Scientist: The target is a bacterial IPT/TIG domain-containing protein, possibly just one domain of it: MLSALLLIACTAAPPTVDAVSPAEGQPGDAVKILGDQLVEGTTATLGGQPVDGLTVRGLTLMEGKVPAGLAPGPVELVVTAPDGQSARKAAAFEVKGAPKEEVPCGGDYTAYSAVATDQQVIKLDRFYKKPKESREVIELHFRDIEAIEYQARVMDDGAWCSAILIRMKDGGRYLFDDDHDVDLKDRAQEIAQGIGRGIDVLAEEPRPEPEAE

The starting antibody Fv, with each chain numbered sequentially, is: VH: DVQLQESGPSLVKPSQTLSLTCSVTGDSRRSKMWSWIRKFPGNRLEYMGYVYIDGVTKYNPSLKSRISITRDTSKNQYYLDLNSVTTEDTATYYCANRNLKYWGQGTLVTVSA VL: DIVLTQSPATLSVTPGNSVSLSCRASQSVDDWLHWYQQKSHESPRLLIKFVSESLSGIPSRFSGSGSGTDFTLSINSVETEDFGMYFCQQSKEFPYTFGGGTKLEIK

Colleague: Every structure and every effect on binding here is computed, not measured.

Scientist: How would you characterise the first trial, heavy R29K/Y52I with light S52A?

Colleague: Predicted binding suffers severely. In the starting design, our baseline, heavy Tyr52 rests against target Arg187, while heavy Arg29 and light Ser52 only graze target Thr110 and Pro210. The variant has no reliable pose. Losing an aromatic face against arginine could matter, but the substitutions can't be judged separately.

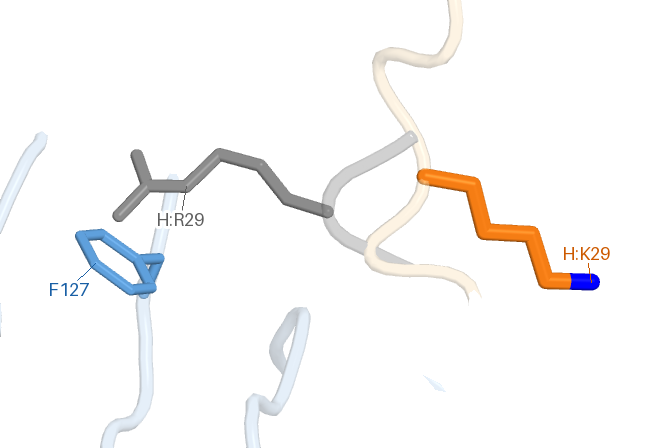
Heavy R29K is overlaid on the baseline pose near target Phe127, with the old side chain gray, the new one orange and target residues blue. Dashes in these pictures mark polar contacts in a single prediction; only those that persist from model to model count as bonds in the text.

Scientist: Can you help me understand how heavy D54Y affects recognition?

Colleague: Predicted recognition suffers badly. Asp54, in CDR-H2, packs against target Ala114, hydrogen-bonds to the Val115 backbone and forms a salt bridge with Arg187. Tyrosine yields no dependable pose, perhaps because it is bulky and uncharged where a small acid fits.

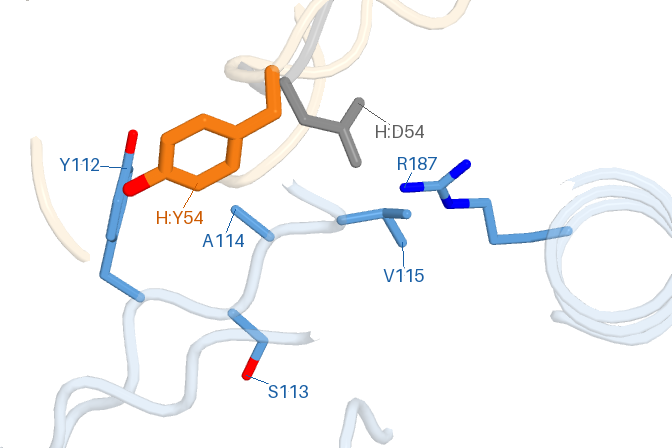
Heavy D54Y is overlaid on the baseline pose beside target Tyr112 to Val115 and Arg187.

Scientist: What's the verdict on light D31I?

Colleague: Unfavourable, with weaker binding predicted. Asp31, in CDR-L1, lies against target Arg207 and pairs with its charge. With isoleucine, the antibody can't be placed confidently. A branched hydrocarbon may be a poor match for this polar spot.

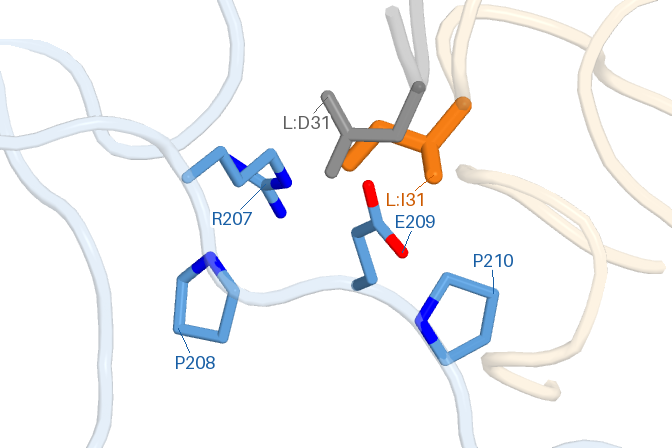
Light D31I is shown with target Arg207 to Pro210.

Scientist: What is the expected outcome of heavy K32Y/I53M with light F50Y?

Colleague: Probably much diminished binding. In the baseline, heavy Lys32 forms a salt bridge with target Asp177, heavy Ile53 meets Tyr112, and light Phe50 leans on Asp181 and Arg207. No convincing pose remains. The lost charge pair is a plausible cause, though any of these substitutions could contribute.

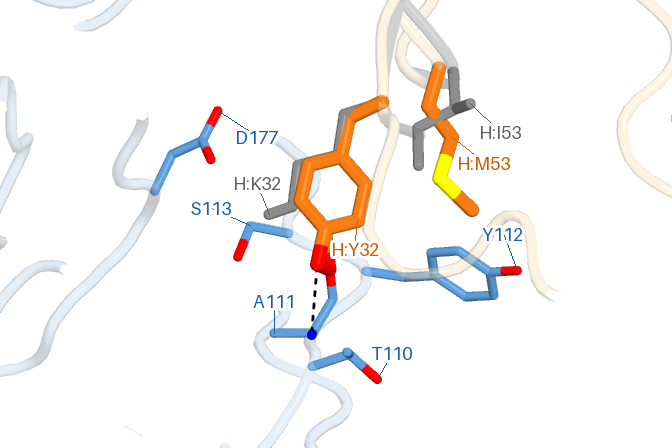
Heavy K32Y/I53M is shown with target Thr110 to Ser113 and Asp177.

Scientist: Does light F50S damage binding?

Colleague: It does, and predicted binding falls sharply. The Phe50 ring in CDR-L2 offers a broad surface to target Asp181 and Arg207. Serine is probably too small to replace it, and the binding arrangement becomes uncertain.

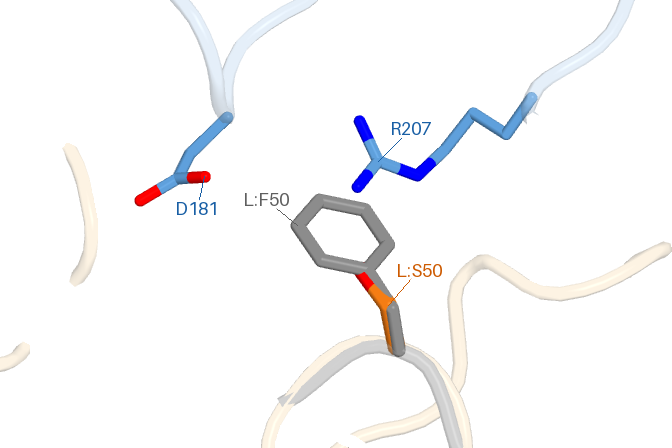
Light F50S is overlaid on the baseline pose beside target Asp181 and Arg207.

Scientist: How does heavy D54P compare with the baseline?

Colleague: It probably underperforms by a wide margin. Proline can reproduce neither aspartate's hydrogen bond to the target Val115 backbone nor its salt bridge to Arg187, and no reliable pose emerges. Since tyrosine fares as poorly, the carboxylate itself seems important.

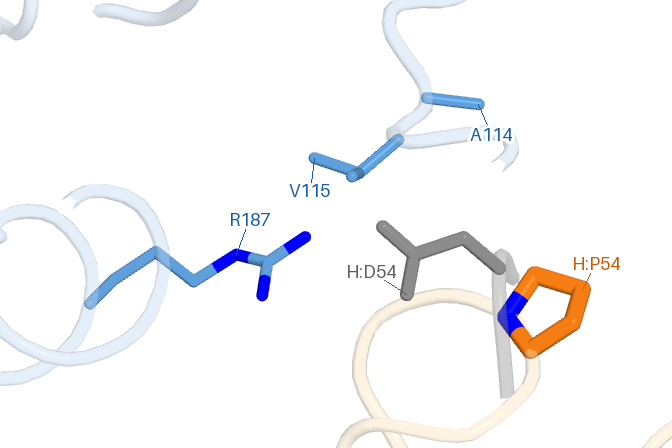
Heavy D54P is overlaid on the baseline pose beside target Ala114, Val115 and Arg187.

Scientist: How would you characterise the effect of light D31N?

Colleague: Favourable: predicted binding improves, and this becomes the baseline. Asparagine gives up the contact with target Arg207 and hydrogen-bonds to the Pro208 backbone instead, while light Val51 gains packing against Pro210. So this salt bridge is dispensable. Given the isoleucine result, the position seems to suit a small polar group, and an amide can donate a hydrogen bond where a carboxylate cannot.

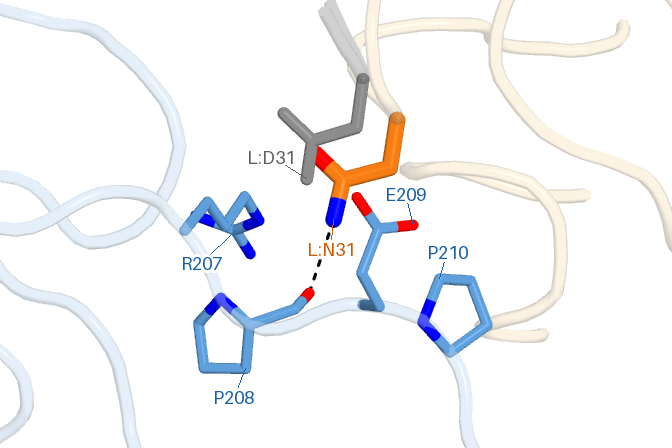
Light D31N is shown with target Arg207 to Pro210.

Scientist: What does light K49H do to recognition?

Colleague: Recognition is predicted to suffer greatly. Although Lys49 is a framework residue, it touches target Asp181 and forms a salt bridge with it. Histidine is shorter and mostly neutral, which may explain why the variant has no trustworthy pose.

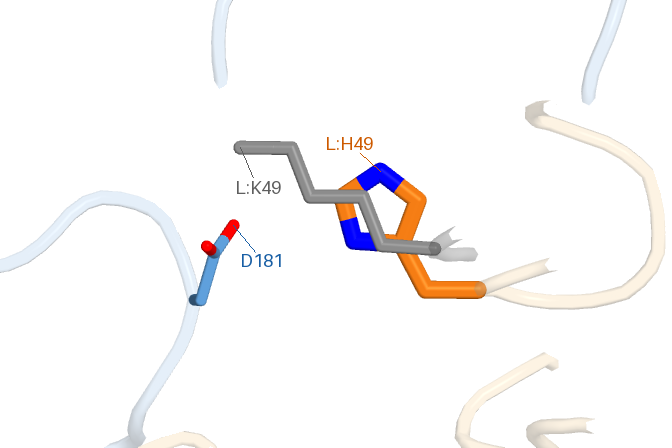
Light K49H is shown with target Asp181.

Scientist: And the verdict on heavy V56R?

Colleague: Unfavourable, with far weaker binding predicted. Val56, in CDR-H2, only brushes Arg187 and Glu190 on a target helix. Arginine might in principle pair with Glu190, but no clear pose results. Repulsion from Arg187 is one possible reason.

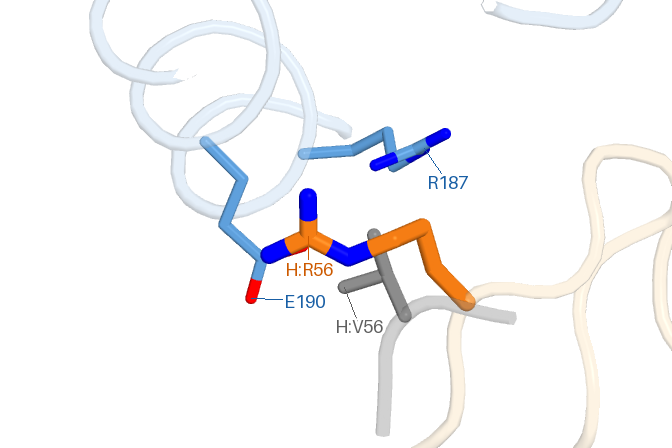
Heavy V56R is shown with target Arg187 and Glu190.

Scientist: What outcome is expected from heavy R30N?

Colleague: Probably improved binding, so it joins light D31N in the baseline. Arg30, in CDR-H1, packs against target Thr110 but sits close to the similarly charged Lys129. Asparagine makes only slight contact with Thr110. Meanwhile, heavy Arg29 gains packing there, and the heavy Ser28 backbone gains a hydrogen bond to Tyr112. Relieving the repulsion may let the loop settle against this target strand.

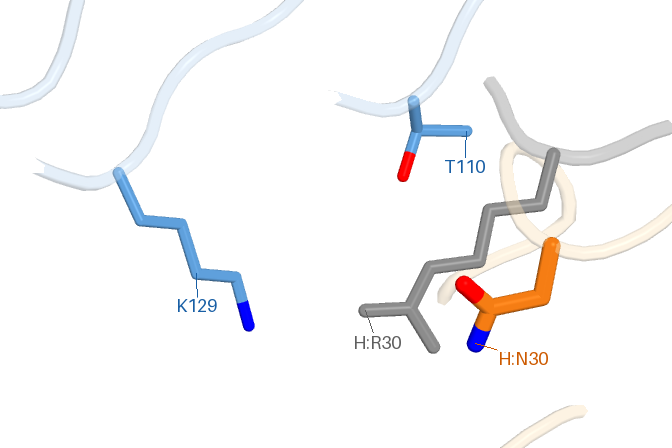
Heavy R30N is shown with target Thr110 and Lys129.

Scientist: Does light E53H harm binding?

Colleague: It does, according to the prediction. Glu53, in CDR-L2, forms a salt bridge with target Arg207, whereas histidine makes no lasting contact. Farther away, heavy Ile53 loses its packing on Tyr112, and heavy Arg98 its hydrogen bond to the Asp178 backbone. This charge pair may help position the whole Fv.

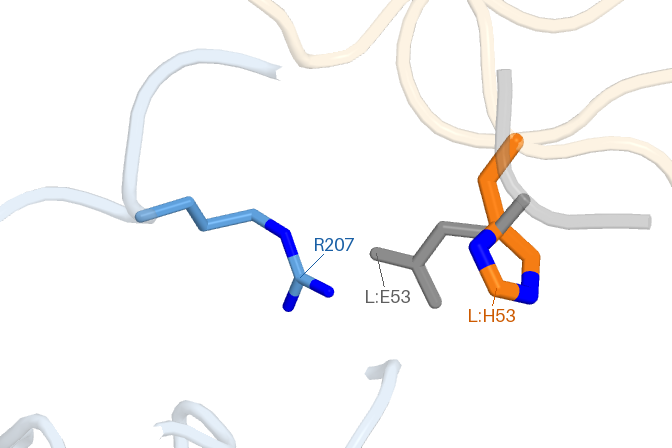
Light E53H is shown with target Arg207.

Scientist: How does heavy D27W/S28W/R29M measure up against the baseline?

Colleague: It probably matches it, and the baseline stays. Asp27 hardly reaches target Lys129, and Trp27 finds no steady partner. Trp28 loses serine's side-chain hydrogen bond to Tyr112 but keeps the backbone one. Met29 retains arginine's backbone bond to Tyr112 and its packing on Tyr112 and Phe127, though not on Thr110. The preserved backbone bonds may explain the tolerance.

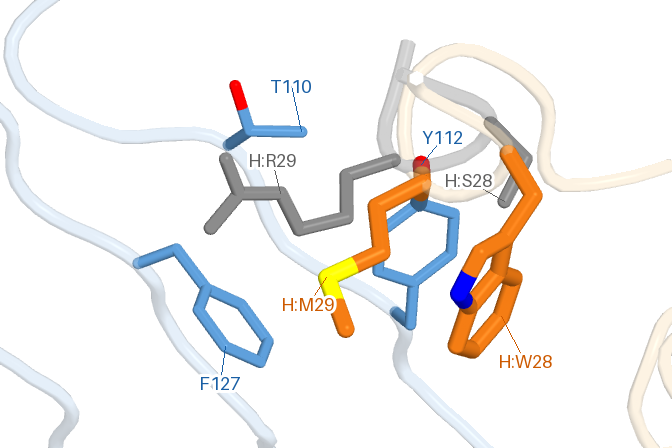
Heavy S28W/R29M is shown with target Thr110, Tyr112 and Phe127.

Scientist: How would you describe the effect of heavy R29V?

Colleague: Strongly unfavourable for predicted binding. Arg29 lies across target Thr110, Tyr112 and Phe127, with its backbone bonded to Tyr112, while valine gives no credible pose. Methionine is tolerated in the previous trial, so charge alone is an unlikely explanation. Valine may be too short, or its branching next to the backbone may disturb the loop.

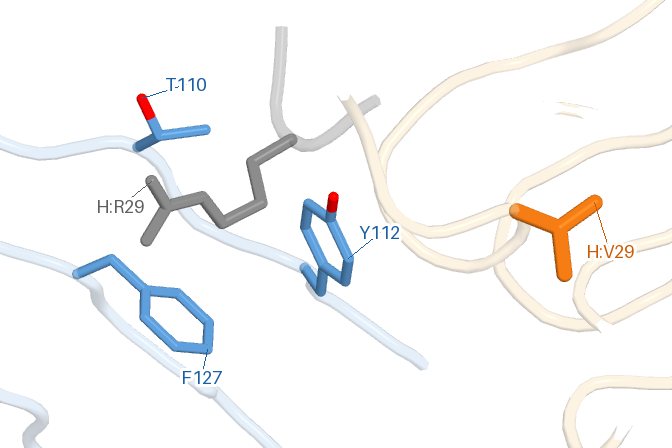
Heavy R29V is overlaid on the baseline pose beside target Thr110, Tyr112 and Phe127.

Scientist: What happens to recognition with heavy R29F/V56Y/K101S?

Colleague: Predicted recognition improves, and all three substitutions enter the baseline. Tyr56 packs against target Arg187 and Glu190, which valine scarcely reaches. Phe29 keeps the backbone hydrogen bond to Tyr112 but not arginine's packing, and heavy Ser28 loses its backbone bond to Tyr112. Neither Lys101 nor Ser101, in CDR-H3, contacts the target steadily. A neutral ring along the charged helix residues could explain the gain, but no trial isolates it.

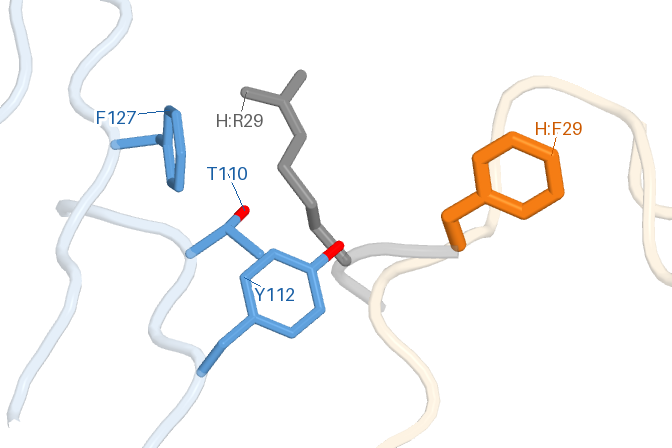
Heavy R29F is shown with target Thr110, Tyr112 and Phe127.

Scientist: What's the binding verdict on light W32Y?

Colleague: Unfavourable: binding is predicted to weaken, so tryptophan stays. Trp32, in CDR-L1, packs against target Trp160, Asp183 and Arg207. Tyrosine only skims Trp160 and Asp183 and loses Arg207, suggesting that the larger ring system is needed to span this patch.

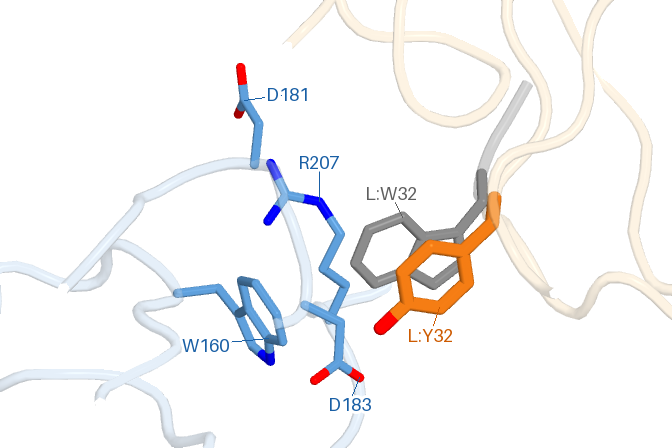
Light W32Y is shown with target Trp160, Asp181, Asp183 and Arg207.

Scientist: Which design comes out best overall?

Colleague: The one carrying heavy R29F/R30N/V56Y/K101S and light D31N. Its predicted binding is far better than the starting design's, although the modelled interface is only moderately confident.

Its sequence is: VH: DVQLQESGPSLVKPSQTLSLTCSVTGDSFNSKMWSWIRKFPGNRLEYMGYVYIDGYTKYNPSLKSRISITRDTSKNQYYLDLNSVTTEDTATYYCANRNLSYWGQGTLVTVSA VL: DIVLTQSPATLSVTPGNSVSLSCRASQSVDNWLHWYQQKSHESPRLLIKFVSESLSGIPSRFSGSGSGTDFTLSINSVETEDFGMYFCQQSKEFPYTFGGGTKLEIK

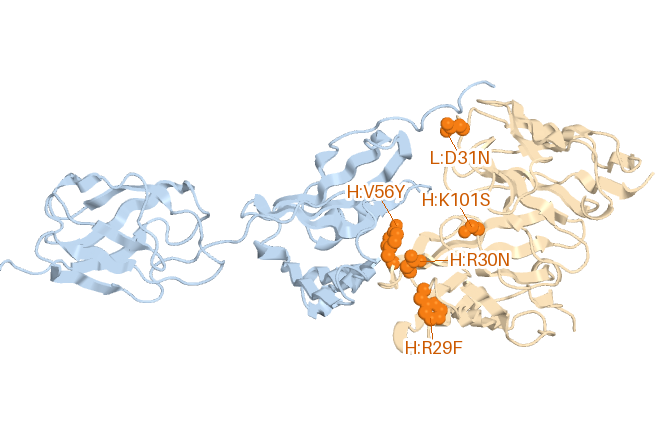
The whole final complex shows the target in pale blue, the binder in pale orange and the side chains that differ from the start as orange spheres.

Scientist: What does this target want from a binder?

Colleague: The predictions favour positive and polar partners for its acidic stretch. Heavy Lys32 pairs with target Asp177, heavy Arg98 with Asp177 and Asp179, and light Lys49 with Asp181, which heavy Asn99 also hydrogen-bonds. Nearby, heavy Lys58 pairs with Asp186. Of these, only Lys49 is tested alone.

The target's arginines appear to want both an acid and aromatic rings. Arg187 takes heavy Asp54, Tyr52 and Tyr56, while Arg207 takes light Glu53, Phe50 and Trp32, the last also covering Trp160. At light position 31, a small amide reaching the Pro208 backbone is favoured.

Target Tyr112 receives backbone hydrogen bonds from heavy Phe29 and Asn30, and packing from heavy Ile53. Heavy position 29 seems to accommodate arginine, methionine or phenylalanine, the latter two seen only alongside other substitutions.

The predictions argue against valine at heavy 29, arginine at heavy 30 or 56, isoleucine at light 31, shrinking the aromatics at light 32 and 50, and giving up the charges of heavy Asp54, light Lys49 or light Glu53.